A lone histidine marked the binding site, sitting in a loop between helices studded with acidic side chains. The target was a bacterial restriction system protein with an Mrr-like N-terminal domain, and the binder was a 113-residue nanobody. Every structure and outcome here reflects a computer prediction, with nothing measured at the bench.

Target sequence: MMIPDFQSIMLPLLKISEDKKEHTLQEVRNSLADYFNLTKEEKSKLLSKSKQPVFNNRVGWARTYLKKAGLLEYTPKGHFRITERGLKVLQEKPSIINVKYLKQFPELLEFIKPTKKEKKIKDKGIELLLEEKTPEDLLEIG

Starting nanobody: QVQLQESGGGLVQPGGSLRLSCAASGTLVGKLAAGWYRQAPGKERELVASILSSGSTNYAESVEGRFTISRDNVKNTLYLQMNSLKPEDTAMYYCRDIIGDSWGQGTQVTVSS

A model of the two together, with the target as the first chain:
Amino acid sequence: MMIPDFQSIMLPLLKISEDKKEHTLQEVRNSLADYFNLTKEEKSKLLSKSKQPVFNNRVGWARTYLKKAGLLEYTPKGHFRITERGLKVLQEKPSIINVKYLKQFPELLEFIKPTKKEKKIKDKGIELLLEEKTPEDLLEIG
Amino acid sequence: QVQLQESGGGLVQPGGSLRLSCAASGTLVGKLAAGWYRQAPGKERELVASILSSGSTNYAESVEGRFTISRDNVKNTLYLQMNSLKPEDTAMYYCRDIIGDSWGQGTQVTVSS
């Protein structure tokens, strides 16, 4: 019983976006939960700090990294769609899209550059950093 | 592993209609992000229509308003209803499990006088 990490979510998420249409995070979370055959228990597992469902948070981070790498773009109302770069990546049929793969894109390198604070966090690994809400979640209008 | 088999292609006059079927096995069609693609001679394969497990659908601009993607979860079958067919719709049509990247063998649609 394992909830997929955000890096294993990135390629499936990009594939759903291949239609060039706007997608919401909620619709993609639902589709990906079905793809990964998540149980009710796995869907409801919460992060200890933010209390957000673990899977929903990881889908959010997958979208954030894809957007920062220029493979997705945001649309009005906080929706998103695939870019031409994202379509070209899909045409290359990669077996995986992870952070190492995305480092080929200069825009992502700028996003992940360590600051002095982030050097301490780097010792704990990327998975621990992903226990927090995404920047997009923090900007959500309530 | 999902297996996909298309049927329902054929020769039709401009303005006519066809319904393509894609029988799925190995998984439930309702769980798939699924789509219909087409490839005309000498061209690259293109997405025509998609449906997510939620039921949300999307269409290529060239077919919007004329084609309808749907599924029957009891028969475990994906459909593409094609109305107002044009010669430009002539192609081999494929169904696909989009995330799993599984394809059917295709069914030919030819729109000609």

Residues are numbered sequentially along each chain, without an antibody scheme. Replacements were always made in the binder, and each design was compared with the reference, the best design up to that point.

## Design 1: positions 52 and 100

Leu52 to Gly was paired with Gly100 to Asn. In CDR2, Leu52 had rested against the target's Ile16 and Glu27, while Gly100 in CDR3 had grazed its Tyr35. Once both were adopted, the binder was predicted to bind far more loosely. No reliable pose emerged. Lost hydrophobic packing was a plausible cause, though either replacement could have been responsible.

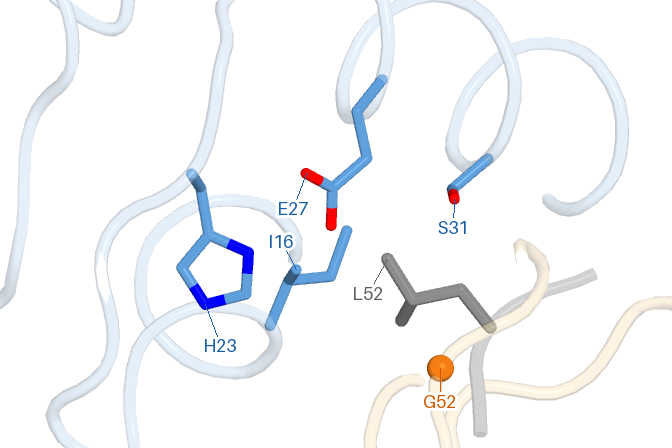
Leu52 to Gly near target Ile16 and Glu27, with the old side chain gray, the new one orange and target residues blue. Throughout, dashed lines are the polar contacts of just the one model drawn; some don't hold up in repeat predictions, and the text doesn't count them.

## Design 2: position 59

Tyr59 to Met changed a CDR2 residue whose backbone hydrogen-bonded to the target's Lys21. In the model, this made the binder stickier. Met59 only brushed Lys21, so the contacts did not explain the gain. This design became the reference.

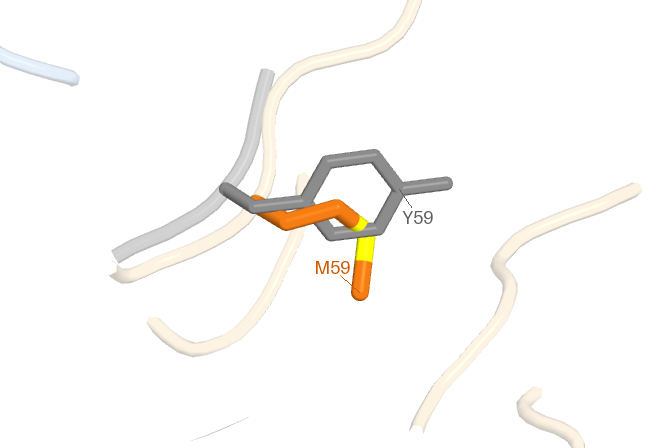
Tyr59 to Met, with no target residue near enough to draw.

## Design 3: positions 31 and 52

Lys31 to Tyr removed a CDR1 side chain that hydrogen-bonded to the target's Asn37, and Leu52 to Ile reshaped the one lying against its Ile16 and Glu27. The predicted binding call was a large loss. The binder found no dependable pose, perhaps because of the bulky ring or isoleucine's branching near the backbone.

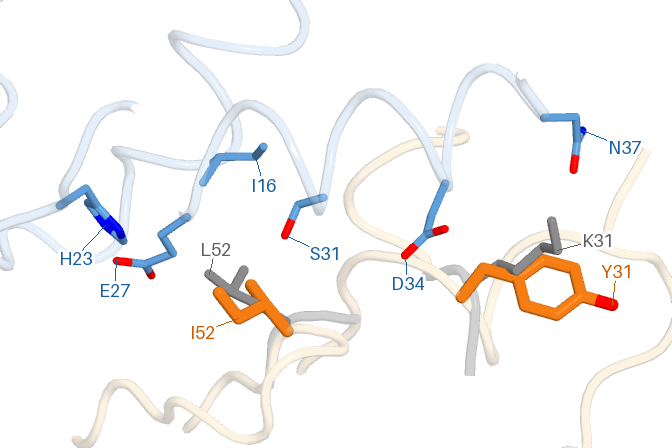
Lys31 to Tyr and Leu52 to Ile, laid onto the earlier design's pose near target Ile16, Glu27 and Asn37.

## Design 4: positions 31 and 59

Lys31 to Arg altered the partner of the target's Asn37, while Met59 to Tyr restored the original residue beside its Lys21. With both in place, the binder was expected to bind more loosely. Arg31 lay against Asn37 and hydrogen-bonded to the backbone of target Asp34 and Tyr35, and Tyr59 regained its backbone bond. Undoing the earlier gain at position 59 may have been enough to cause the loss.

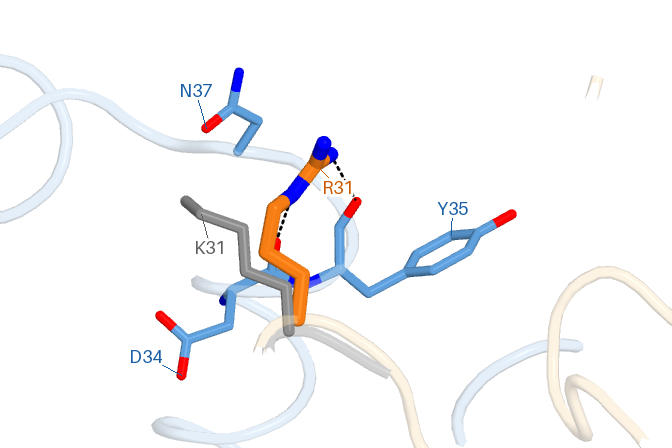
Lys31 to Arg beside target Asp34, Tyr35 and Asn37.

## Design 5: position 53

Ser53 to Tyr enlarged a CDR2 residue that hydrogen-bonded to the target's Ser31 and Asp34. The replacement left the modelled binder far less sticky, with no trustworthy pose. Serine probably fitted so closely against this helix that a ring had no room.

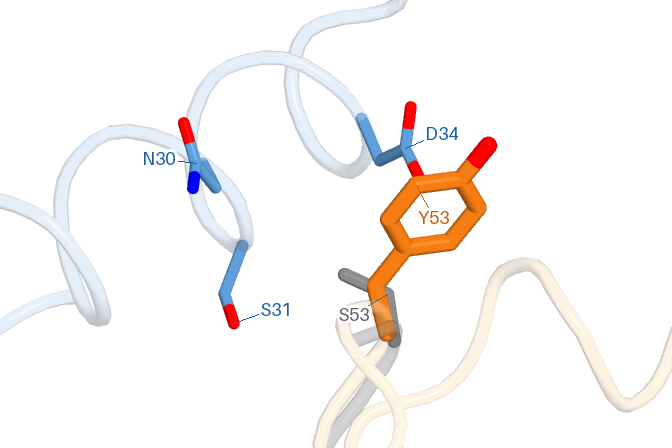
Ser53 to Tyr near target Asn30, Ser31 and Asp34.

## Design 6: positions 31 and 50

Lys31 to Trp came with Ser50 to Arg. The lysine had bonded to the target's Asn37, and the CDR2 serine had skimmed its Asp19. The computed call was a large loss, and the pose became uncertain. Either large side chain might have crowded the interface, despite arginine's charge suiting aspartate.

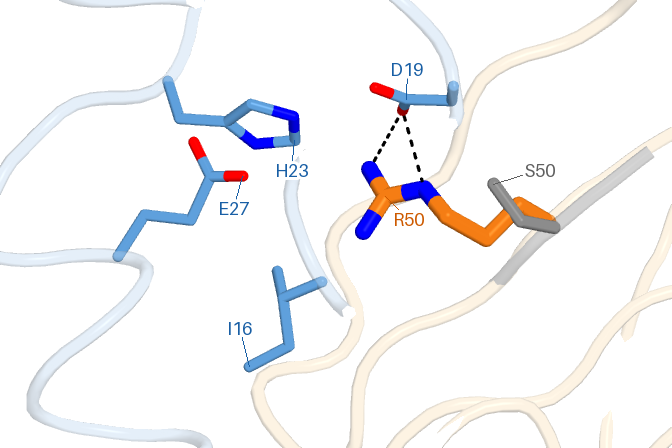
Ser50 to Arg near target Asp19, His23 and Glu27.

## Design 7: position 58

Asn58 to Gly removed a CDR2 side chain that hydrogen-bonded to the target's Asp19 and pressed against both Asp19 and Lys21. After this replacement, predicted binding was looser. Gly58 hardly reached either residue. The binder's Ser50 and Ser56 gained hydrogen bonds to target Asp19 and Glu27, respectively, but these apparently did not compensate.

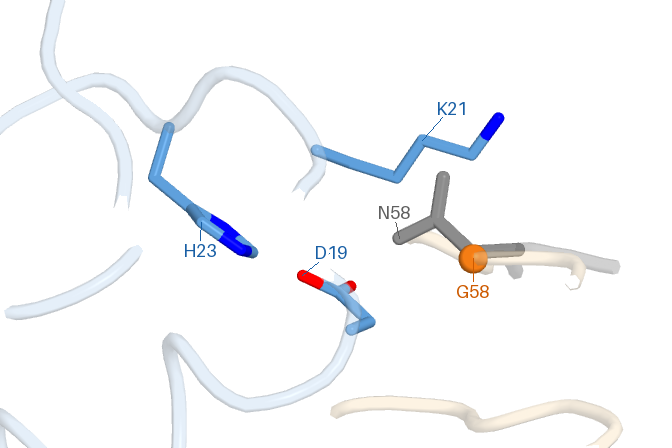
Asn58 to Gly beside target Asp19 and Lys21.

## Design 8: position 58

Asn58 to Gln lengthened the same partner of target Asp19 and Lys21 by one carbon. This rendered the binder far less sticky in the prediction. Gln58 still touched Lys21 but lost Asp19, suggesting that the hydrogen bond depended on a short reach.

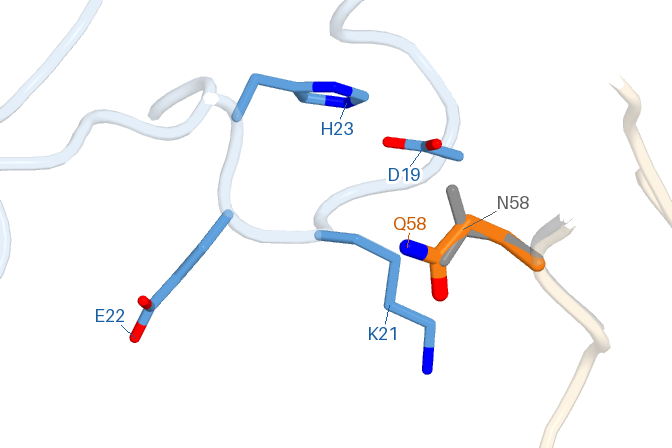
Asn58 to Gln near target Asp19, Lys21 and His23.

## Design 9: positions 52 and 100

Leu52 to Arg and Gly100 to Arg put positive charges where the binder had met target Ile16 and Glu27 and grazed Tyr35. The predicted call was a large loss. Arg52 formed salt bridges with target Asp19 and Glu27 and hydrogen bonds to His23 and the Glu22 backbone, while Arg100 leaned on Tyr35. However, the pose shifted, and the binder's Lys31, Tyr37 and Leu47 lost contacts. The new bonds seemed to come at the expense of the wider fit.

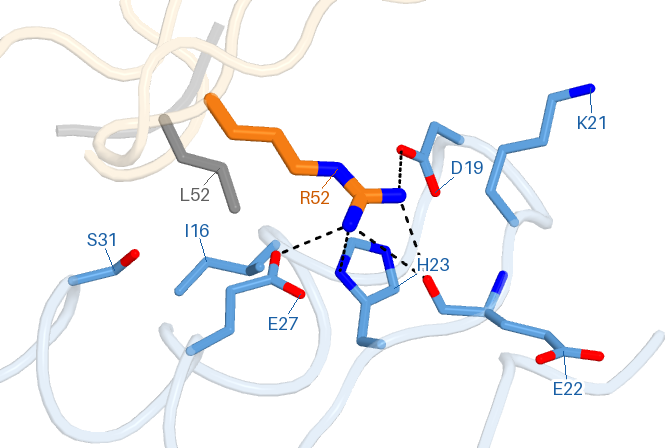
Leu52 to Arg among target Asp19, Glu22, His23 and Glu27.

## Design 10: position 52

Leu52 to Thr changed only the residue lying against target Ile16 and Glu27. Once it was adopted, the binder was predicted to bind far more loosely. Thr52 scarcely touched target Glu27 and Ser31, and the binder's Tyr37 stopped packing against target Glu18. Threonine was probably too short and polar to fill leucine's space.

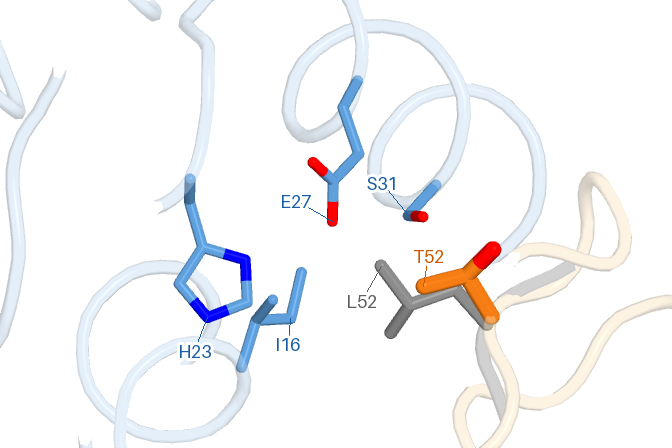
Leu52 to Thr near target Ile16, Glu27 and Ser31.

## Design 11: positions 53 and 101

Ser53 to Thr added a methyl group beside the serine's partners, target Ser31 and Asp34. Asp101 to Ala removed a CDR3 charge in faint contact with target Lys15. Together they made the modelled binder far less sticky, leaving no reliable pose. Crowding at position 53 would fit the tyrosine result, but the lost charge could also have mattered.

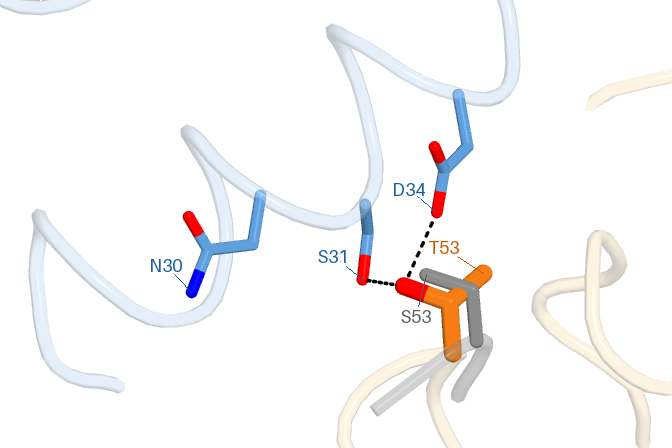
Ser53 to Thr near target Ser31 and Asp34.

## Design 12: positions 31 and 56

Lys31 to Arg, at the contact with target Asn37, accompanied Ser56 to Thr, at a CDR2 position just touching target Glu27. The computed call was a loss. Arg31 rested on Asn37 without lysine's hydrogen bond, and Thr56 remained a marginal contact. The missing bond may have contributed.

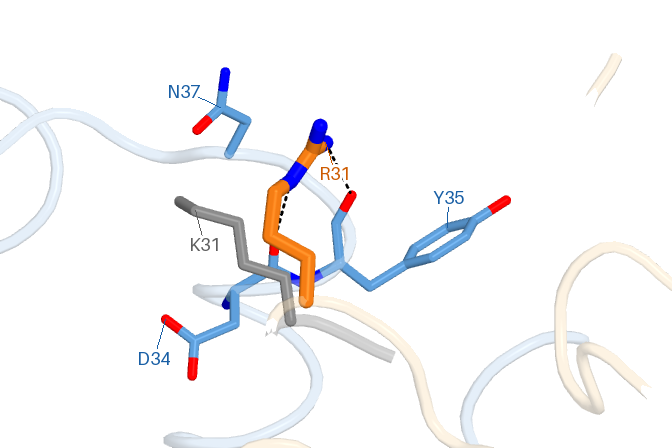
Lys31 to Arg near target Asp34, Tyr35 and Asn37.

## Design 13: positions 52 and 100

Leu52 to Lys changed the neighbor of target Ile16 and Glu27, and Gly100 to Ala changed that of Tyr35. With both adopted, predicted binding was far looser. Lys52 bonded to target His23 and formed a salt bridge with Glu27, while Ala100 still only brushed Tyr35. Packing against Ile16 disappeared, as did that of the binder's Tyr37 against target Glu18. Charge again appeared a poor substitute for leucine's fit.

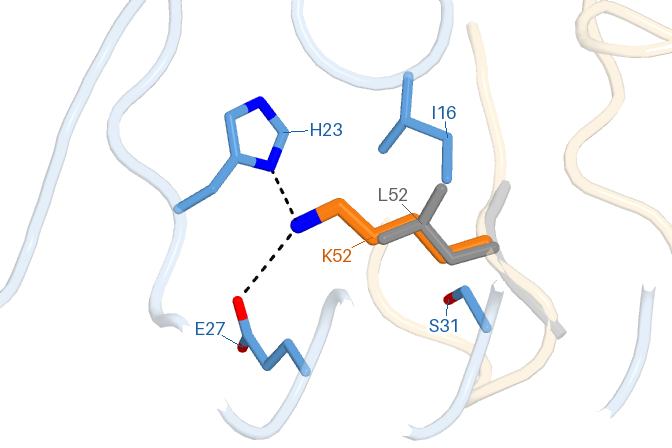
Leu52 to Lys near target Ile16, His23 and Glu27.

## Design 14: positions 34 and 56

Ala34 to Met changed a CDR1 residue with no steady target contact, and Ser56 to Arg extended the one skimming target Glu27. The pair made the binder stickier in the model. Arg56 lay along Glu27, formed a salt bridge with it, and hydrogen-bonded to target His23 and the Glu22 backbone. Met34 made no lasting contact. Elsewhere, the binder's Leu52 lost target Ile16, and its Arg96 came near the like-charged target Lys15. Position 56 plausibly offered arginine a better approach than position 52, although Met34 might have helped indirectly. This design became the reference.

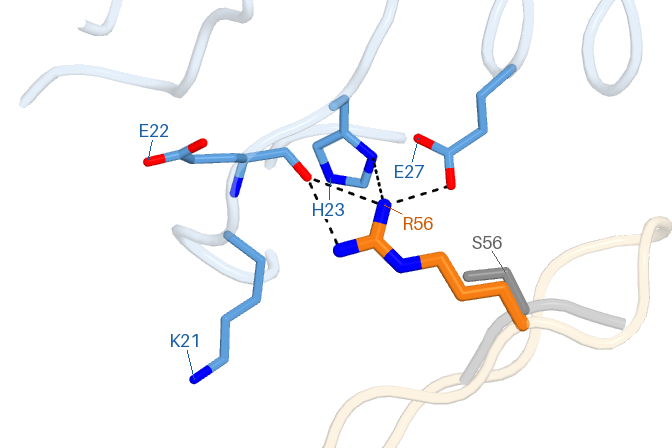
Ser56 to Arg beside target Glu22, His23 and Glu27.

## Design 15: positions 29 and 58

Val29 to Ile, at a CDR1 position without steady contact, was combined with Asn58 to Ser, at the contact with target Asp19 and Lys21. The predicted call was a gain. Ser58 kept the hydrogen bond and packing, while Ile29 formed no stable contact. The binder's Leu47 now met target Glu18, and its Met59 backbone bonded to Lys21. The smaller serine may have let the surfaces settle closer, though its effect was not isolated. Both replacements entered the reference.

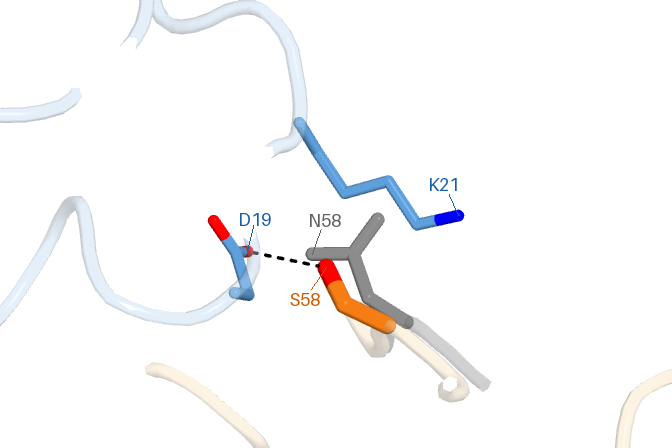
Asn58 to Ser beside target Asp19 and Lys21.

## Design 16: position 52

Leu52 to Met changed a residue that by now packed only against target Glu27. With methionine adopted, the binder was expected to bind about as before. Met52 kept that contact, and the binder's Lys31 gained packing against target Asp34. A flexible hydrophobic chain of similar size apparently served equally well. The reference kept leucine.

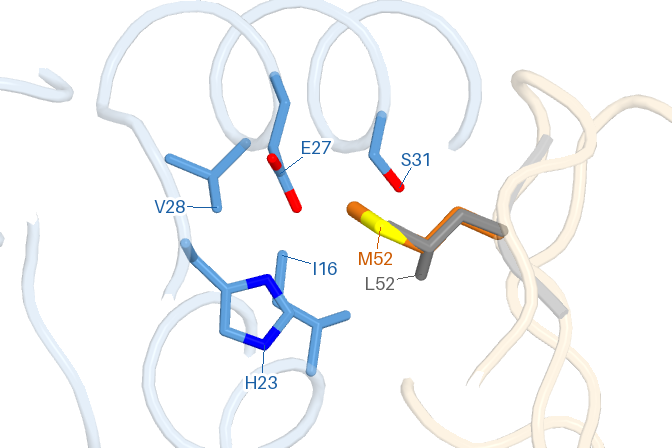
Leu52 to Met near target Ile16, His23 and Glu27.

## Design 17: positions 56 and 100

Arg56 to Asn shortened the partner of target Glu22, His23 and Glu27, while Gly100 to Tyr added a ring beside target Tyr35. The modelled binder became less sticky. Asn56 hardly reached Glu27, and the binder's Lys31 lost a salt bridge with target Asp34. Tyr100 packed against Tyr35, and the binder's Leu52 and Asp101 gained contacts with target Ile16 and Lys15, respectively. These gains probably could not offset the lost arginine network.

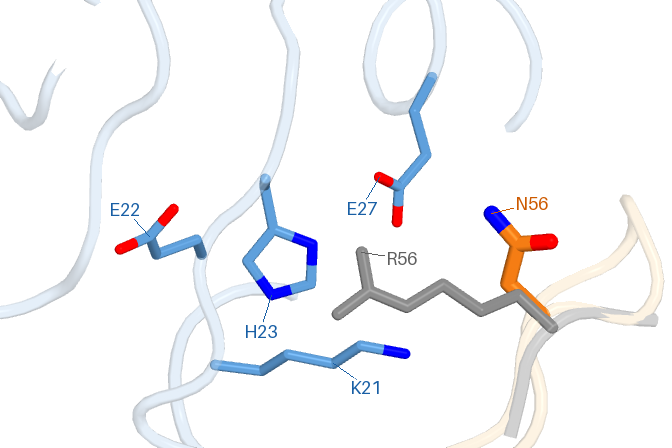
Arg56 to Asn near target Glu22, His23 and Glu27.

## What the predictions favor

The best overall was design 15, which carried Ile29, Met34, Arg56, Ser58 and Met59. It had a confidently modelled interface and was predicted to bind far better than the starting nanobody.

Final nanobody: QVQLQESGGGLVQPGGSLRLSCAASGTLIGKLAMGWYRQAPGKERELVASILSSGRTSMAESVEGRFTISRDNVKNTLYLQMNSLKPEDTAMYYCRDIIGDSWGQGTQVTVSS

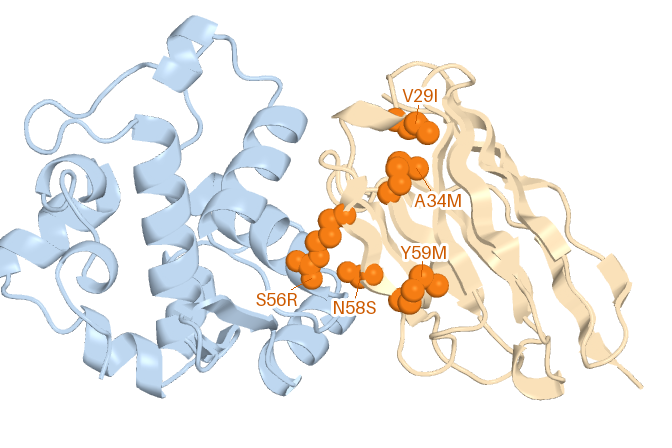
The final complex, with the target pale blue, the binder pale orange and side chains differing from the start shown as orange spheres.

The predictions favor a carefully sized CDR2. Binder position 52 suits leucine or methionine against target Glu27, and position 53 a small serine against Asp34. Position 56 suits a long, positive arginine reaching Glu27 and His23, while position 58 wants a short hydrogen-bonding side chain for Asp19. Methionine was preferred to tyrosine at 59, for unclear reasons.

Around this core, the binder's Lys31 paired with target Asp34. Its Tyr37, Leu47 and Arg96 gathered at target Glu18, Ile98 lay against Lys15, and Ile99 covered the hydrophobic patch of Pro12, Ile16 and Tyr35. Of these binder residues, only Lys31 was varied.

The clearest things to avoid are threonine at 52, a ring at 53, and glycine or glutamine at 58. Charge at 52 and any replacement at 31 or 100 also fared poorly, though only in combinations. On this acidic surface, the predictions favor added salt bridges only where the surrounding fit survives.